User: The target is a DUF2007 domain-containing protein from Bacteroidota: MEDWVIVYTDAYPWNVHMAQSLLESNGIKTLVQDELTSQVIAFSMATGGVKLLVCPRDAERAAKILAEGGY
The starting antibody Fv is: VH: QVQLVQSGAEVKKPGSSVKVSCKASGGSFSRSAYGWVRQAPGQGLEWVGSVIPFLNFLNYARKFQGRVTITADKSSNIAYMELTSLRFEDTAVYYCARGLDTGKPRIVILRQAAMDVWGQGTTVTVSS VL: QSALTQPPSASGSPGQSVTISCTGTYNDDVYFFGFSWYQQHAGKVPKLMIFEDSKRPSGVPDRFSGSKSGNTASLTVSGLQAEDEADYYCSSYDVRLQSLVFGGGTKLTVL

In silico complex, binder last:
């Protein structure tokens, strides 16, 4: 229903998966780019690196958790 | 001190393309965010899109999706914006601008809100 | 499109205070990462005056202040001076649109 938004990106997939684990342990649903090579990215984003996505309603909380988590 | 210097004014016909350059000096080009903002005569500011070069992260305004391409050449410290299929209403001053440093370069959503250094602008006139 | 609404004009006399409003069109809070304000003198490039609702970049005088309540941001210019006469734009990142958006601008006149 809501478009997913990109909160974080890195060239190395394992860094994105670590960030994903942190968000999911805080109850935030996430997707990683290679699972979303689809239309969300095509409309608002180009390519480059691996992308970590959240729902818009989680975007602020996700950014804060990642910043405090050293990402 | 960071400075953004843009390419010179362009006069173009409808249906053609324009590519505007923005050379950054003083500071870290590849790790900075760069936005493109335009202003039609007598009008307000309108965001076109943004790039973060070292991540190759791009974000385009939906209005321009399919007609705009933003690129960055890290070796020369130049960002580019190319707009194709030009229309009369694309007549505007096109600015490049640098986003504020957030200290968290990979949390890209934080990097798209504010721009503290602006280029001098490039006037693009579309006329027949 | 999601626009930020500003009054088209504002005015004050030297020494007075003027507040310019900037209101988002959604009831939802989609402006999580704060509002910014830009000053643009005629024929000049925009200058960042306020970011993250209320923070001033180095070199911006403290008579420029910003605040936010709900989806409405405010720029207050106190101690008005002739040099404050300019266009003022608010902006914010709209999370639902994944886009930077600008208000329509407010022409501030110092009488």
């Amino acid at each position: 229903m809501e478009d997913w938004v990109i909160v974080y990106t890195d060239a190395y997939p394992w860094n994105v998966h670590m960030a994903q684990s942190l968000l999911e342990s805080n109850g935030i649903k996430t997707l990683v780019q290679d699972e979303l090579t689809s239309q969300v990215i095509a409309f608002s984003m180009a390519t480059g690196g691996v992308k970590l996505l959240v729902c818009p309603r989680d975007a602020e909380r996700a950014a804060k958790i990642l910043a405090e988590g050293g990402y | 001190q960071v400075q953004l210097v843009q390419s010179g004014a362009e006069v173009k016909k409808p249906g053609s393309s324009v590519k505007v350059s923005c050379k950054a000096s003083g500071g870290s080009f590849s790790r900075s965010a760069y936005g493109w903002v335009r202003q039609a005569p007598g009008q307000g500011l309108e965001w076109v899109g943004s790039v973060i070069p070292f991540l190759n992260f791009l974000n385009y305004a939906r209005k321009f999706q399919g007609r705009v391409t933003i690129t960055a050449d890290k070796s020369s410290n130049i960002a580019y914006m190319e707009l194709t299929s030009l229309r009369f209403e694309d007549t505007a001053v096109y600015y490049c601008a640098r986003g504020l440093d957030t200290g968290k370069p990979r949390i890209v959503i934080l990097r798209q809100a504010a721009m503290d250094v602006w280029g001098q602008g490039t006037t693009v006139t579309v006329s027949s | 499109q999601s626009a930020l609404t500003q009054p088209p004009s504002a005015s004050g006399s030297p020494g007075q205070s003027v507040t310019i409003s900037c209101t988002g069109t959604y009831n939802d809070d989609v402006y999580f990462f704060g509002f910014s304000w830009y000053q643009q003198h005629a024929g000049k490039v925009p200058k960042l005056m306020i970011f993250e609702d209320s923070k001033r970049p180095s070199g911006v005088p403290d008579r420029f202040s910003g605040s936010k309540s709900g989806n409405t941001a405010s720029l207050t210019v106190s101690g008005l001076q002739a040099e404050d006469e300019a266009d003022y734009y608010c902006s914010s990142y709209d999370v639902r649109l994944q886009s930077l958006v600008f208000g329509g601008g407010t022409k501030l006149t110092v009488l």
Where do they meet?

Advisor: VH CDR-H3 runs along the target's strand at Val7 to Asp10 and touches its helix around Ala63, with CDR-H2 and VL on the flanks. Numbering is sequential within each chain, and residues without a VH or VL label are the target's. All structures and outcomes here are computed, so experiments could disagree.

User: What does VH F57W/N59L do to this first parent?

Advisor: Predicted binding is weaker. VH Phe57 rests on Ile6, whereas tryptophan meets Ser21, Leu22 and Tyr71 in a different pose. VH residue 59 trades a light touch on Met45 for one on Ser21. The larger ring may not fit the original site.

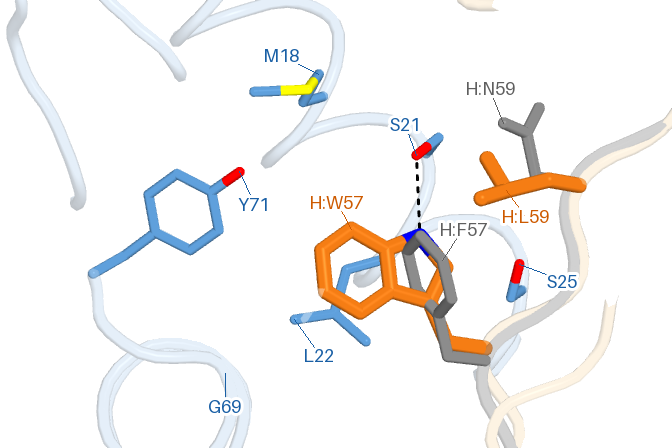
VH F57W/N59L in the new pose near Ser21, Leu22 and Tyr71, with old side chains gray, new ones orange and target residues blue. Dashes in these pictures mark polar contacts in a single prediction; the text follows the consensus of the predictions, so the two can differ.

User: And VH L58P/R106G?

Advisor: It is predicted to bind far worse, with no reliable pose. VH Leu58 only grazes Met45 and Ala46, but VH Arg106 lies against Tyr8, pairs backbones with Thr9 and forms a salt bridge with Asp10. Glycine cannot supply that packing or charge.

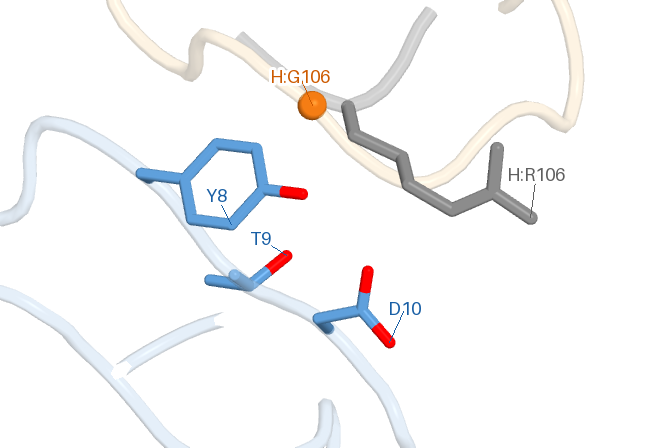
VH R106G beside Tyr8, Thr9 and Asp10.

User: What about VH N56G/L58P?

Advisor: The predicted effect is strongly negative, and placement becomes uncertain. Both original residues merely brush the Met45 to Gly48 stretch, so glycine and proline may instead be disturbing CDR-H2's shape.

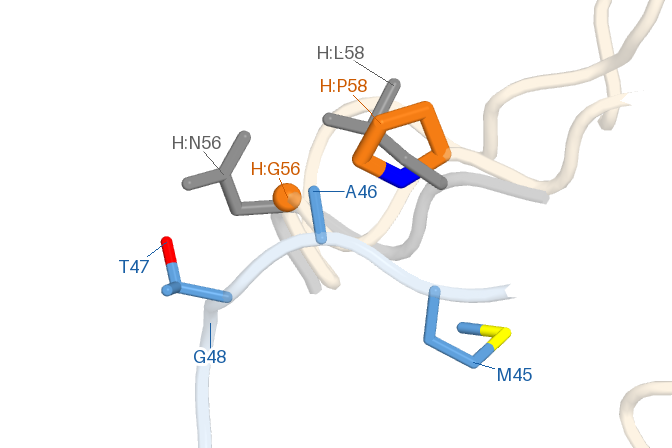
VH N56G/L58P laid onto the parent's pose, near Met45 to Gly48.

User: How does VH K104D/L110W fare?

Advisor: It is far inferior by the score and has no dependable pose. VH Lys104 hydrogen-bonds to Ala67's backbone, and VH Leu110 sits on Ala63. Aspartate cannot donate that bond, and tryptophan may crowd the helix.

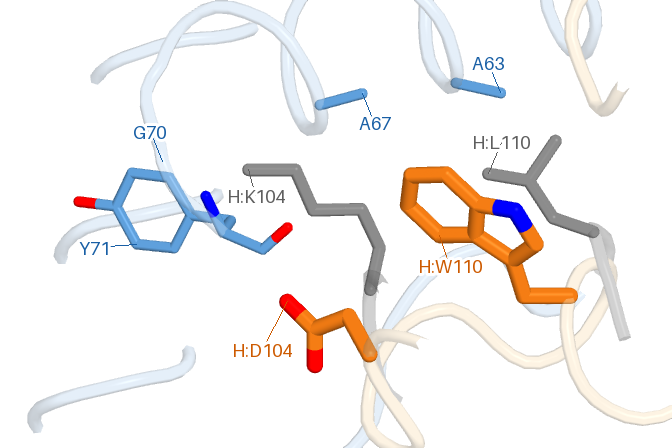
VH K104D/L110W near Ala63, Ala67 and Tyr71.

User: And VH N59G with VL F33Y?

Advisor: Predicted binding is much weaker, with no clear docking. VH Asn59 scarcely reaches Met45, while VL Phe33 covers Ala59, Glu60 and Ala63. Either glycine's flexibility or tyrosine's added hydroxyl could be responsible.

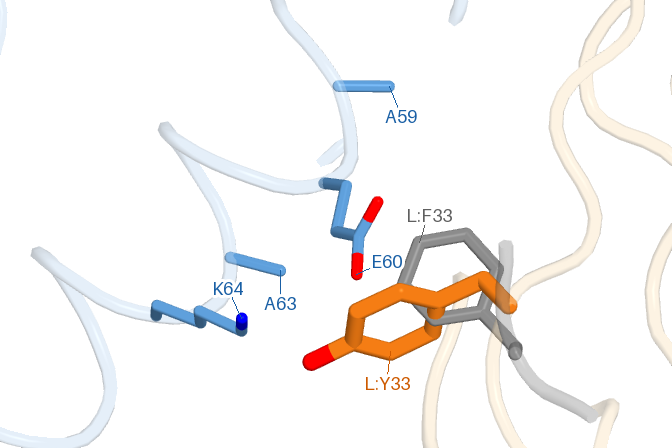
VL F33Y beside Ala59, Glu60 and Ala63.

User: What happens with VH N56D/F57L?

Advisor: This step is expected to reduce affinity sharply, and the pose is unresolved. It removes the aromatic ring lying on Ile6 and puts a charge near Thr47 and Gly48, and either might be costly.

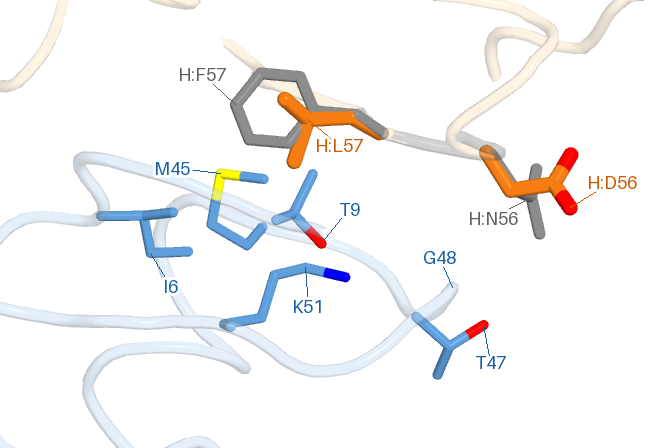
VH N56D/F57L laid onto the parent's pose, near Ile6, Thr47 and Gly48.

User: And VH K104H/R111Y?

Advisor: It is predicted to bind better and becomes the parent. VH His104 keeps lysine's packing on Ala67 but hydrogen-bonds to the backbone of Tyr71 instead of Ala67. VH residue 111 has no lasting contact before or after, and VH Arg62 loses its salt bridge with Asp3. Histidine may suit the helix's end, though neither swap is tested alone.

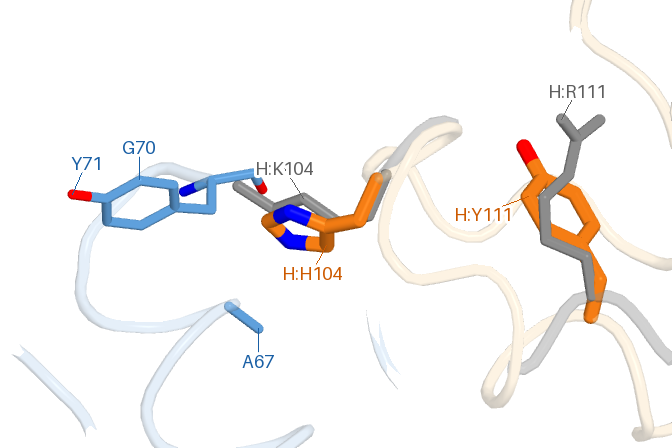
VH K104H/R111Y, with Ala67, Gly70 and Tyr71.

User: What does VH N59Y/R106W do?

Advisor: It is predicted to bind much worse, without a trustworthy pose. VH Asn59 only skims Phe43. Tryptophan, like glycine earlier, cannot replace VH Arg106's salt bridge with Asp10, which suggests the charge matters.

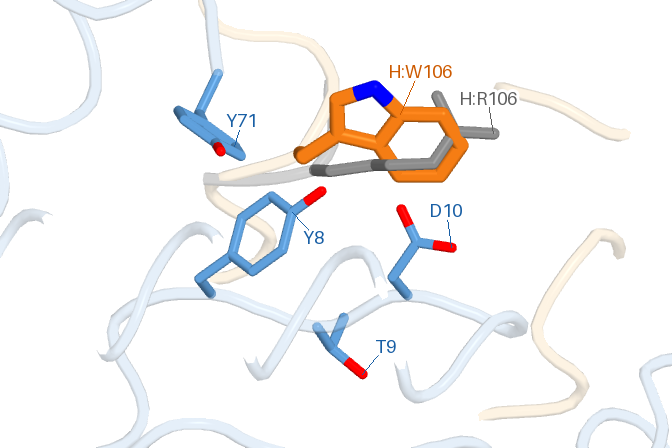
VH R106W beside Tyr8, Thr9 and Asp10.

User: And VH H104V with VL F32N?

Advisor: The predicted effect is heavily negative, leaving the pose in doubt. Valine cannot make histidine's bond to Tyr71, and polar asparagine replaces a ring spanning Pro56, Ala59 and Glu60.

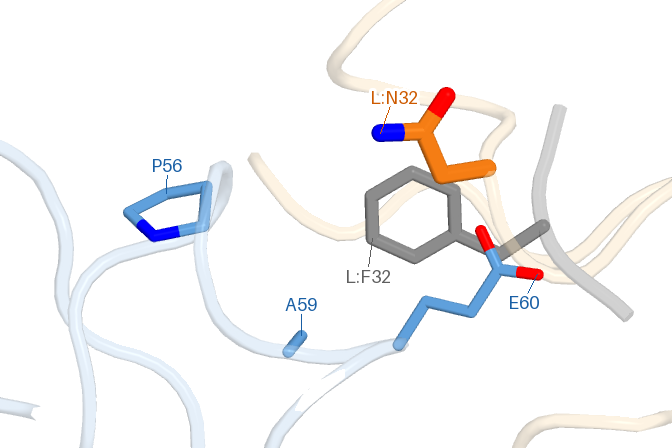
VL F32N near Pro56, Ala59 and Glu60.

User: How about VH I107V with VL F32L?

Advisor: This step is superior by the score, and both swaps carry forward. Valine retains isoleucine's contacts with Tyr8, Ala63, Leu66 and Tyr71, giving up Ala67. VL Leu32 only grazes Ala59 and Glu60, while VH Leu55 gains contact with Asp10. Smaller hydrophobic side chains may let the loops settle more comfortably.

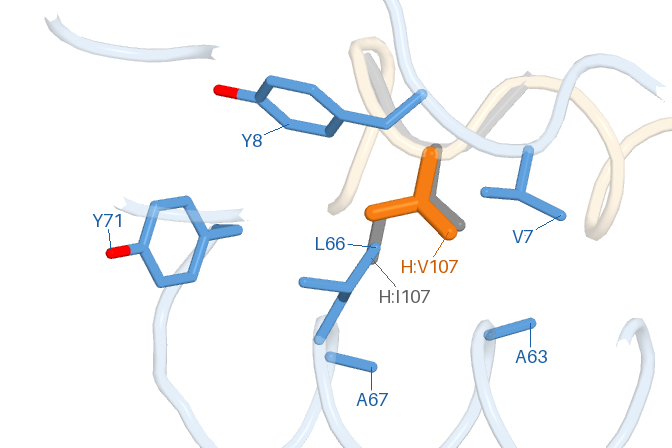
VH I107V among Tyr8, Ala63, Leu66 and Tyr71.

User: And VH L55N/A113R?

Advisor: Predicted binding is about the same, so the parent stays. VH Leu55 touches Thr9, Asp10 and Gly48 and shares a backbone hydrogen bond with Gly48; asparagine keeps only the Thr9 contact. VH residue 113 has no steady contact either way.

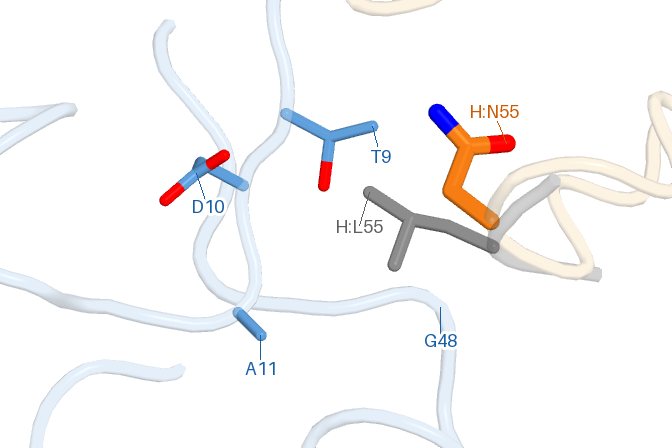
VH L55N near Thr9, Asp10 and Gly48.

User: What about VH L55N/Q112N?

Advisor: The predicted effect is neutral, and the parent remains. VH Asn55 just brushes Thr9 and Thr47, VH residue 112 still has no stable contact, and VL Leu32 settles against Glu60. VH Leu55's contacts appear dispensable.

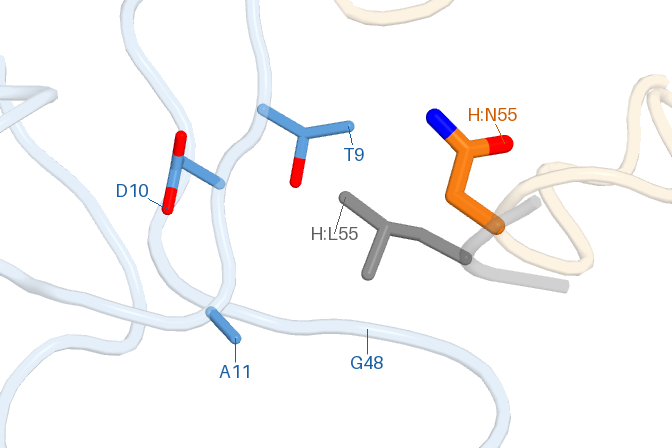
VH L55N beside Thr9, Ala11 and Gly48.

User: And VH H104K with VL L32P?

Advisor: It is expected to reduce affinity greatly. Lysine still touches Ala67 but lacks the bond to Tyr71, and VH Val107 loses Tyr71 too. Proline rests on Glu60, yet neighboring VL Phe33 loses its backbone hydrogen bond there. Both flanks of the helix contact seem to loosen.

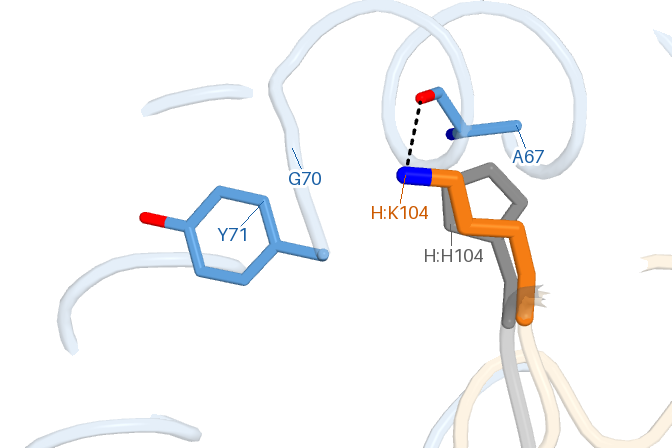
VH H104K near Ala67, Gly70 and Tyr71.

User: What does VH R106I/V107S do?

Advisor: Predicted binding is far weaker, and no convincing pose emerges. Isoleucine cannot form the Asp10 salt bridge, and polar serine probably suits the hydrophobic patch around Tyr8 and Leu66 poorly.

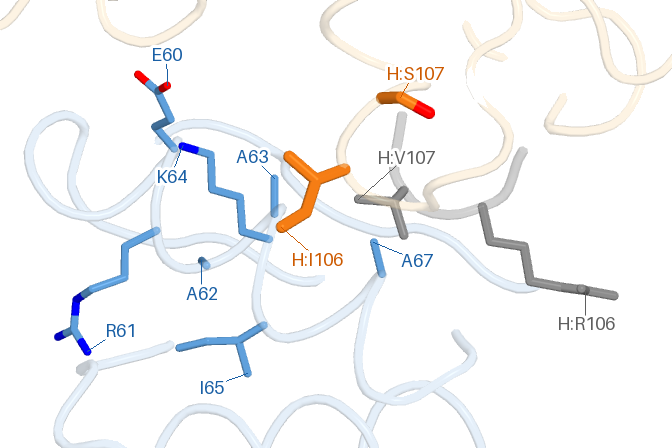
VH R106I/V107S laid onto the parent's pose, with the helix from Glu60 to Ala67.

User: And VH I52L/L55N?

Advisor: It is expected to enhance affinity and becomes the parent. VH residue 52 has no steady contact before or after, and VH Asn55 only skims Thr9 and Gly48, so contacts do not explain the gain. VH L55N's neutral showings with other partners hint that VH I52L helps, perhaps by shaping the loop.

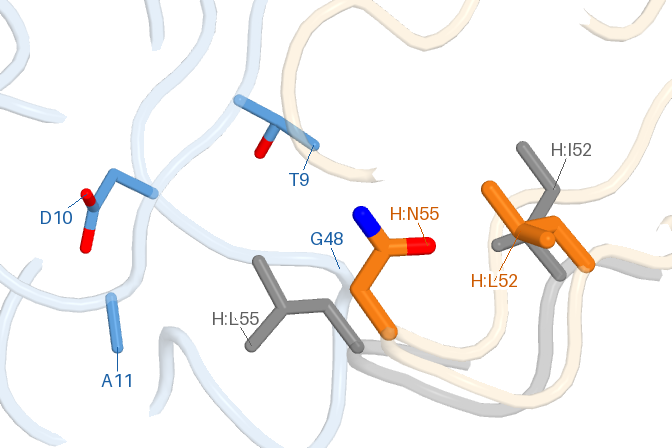
VH I52L/L55N, with Thr9, Asp10 and Gly48.

User: Which design is best overall?

Advisor: The one carrying VH I52L/L55N/K104H/I107V/R111Y and VL F32L. It has a confidently modelled interface and is predicted to bind far better than the start: VH: QVQLVQSGAEVKKPGSSVKVSCKASGGSFSRSAYGWVRQAPGQGLEWVGSVLPFNNFLNYARKFQGRVTITADKSSNIAYMELTSLRFEDTAVYYCARGLDTGHPRVVILYQAAMDVWGQGTTVTVSS VL: QSALTQPPSASGSPGQSVTISCTGTYNDDVYLFGFSWYQQHAGKVPKLMIFEDSKRPSGVPDRFSGSKSGNTASLTVSGLQAEDEADYYCSSYDVRLQSLVFGGGTKLTVL

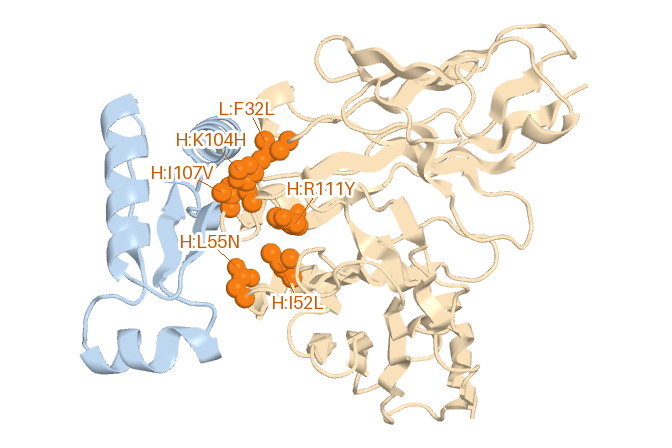
The final complex, target pale blue and binder pale orange, with changed side chains as orange spheres.

User: So what does this target want?

Advisor: The predictions favor a CDR-H3 that pairs backbones with Val7 and Thr9, through VH Val108 and VH Arg106, with the arginine's positive charge meeting Asp10. They favor a compact hydrophobic side chain at VH 107, between strand and helix, and histidine at VH 104 reaching Tyr71's backbone. Hydrophobic contacts complete the site: VH Phe57 on Ile6, VH Ile109 on Val7, VH Leu110 and VL Phe33 on Ala63, and VL Val95 on Val5 and Pro56.

The predictions disfavor removing VH Arg106, resizing VH Phe57, putting glycine or proline into CDR-H2, and placing polar residues at VH 107 or VL 32, or proline at the latter. Every step pairs swaps, so these lessons about single positions remain inferences.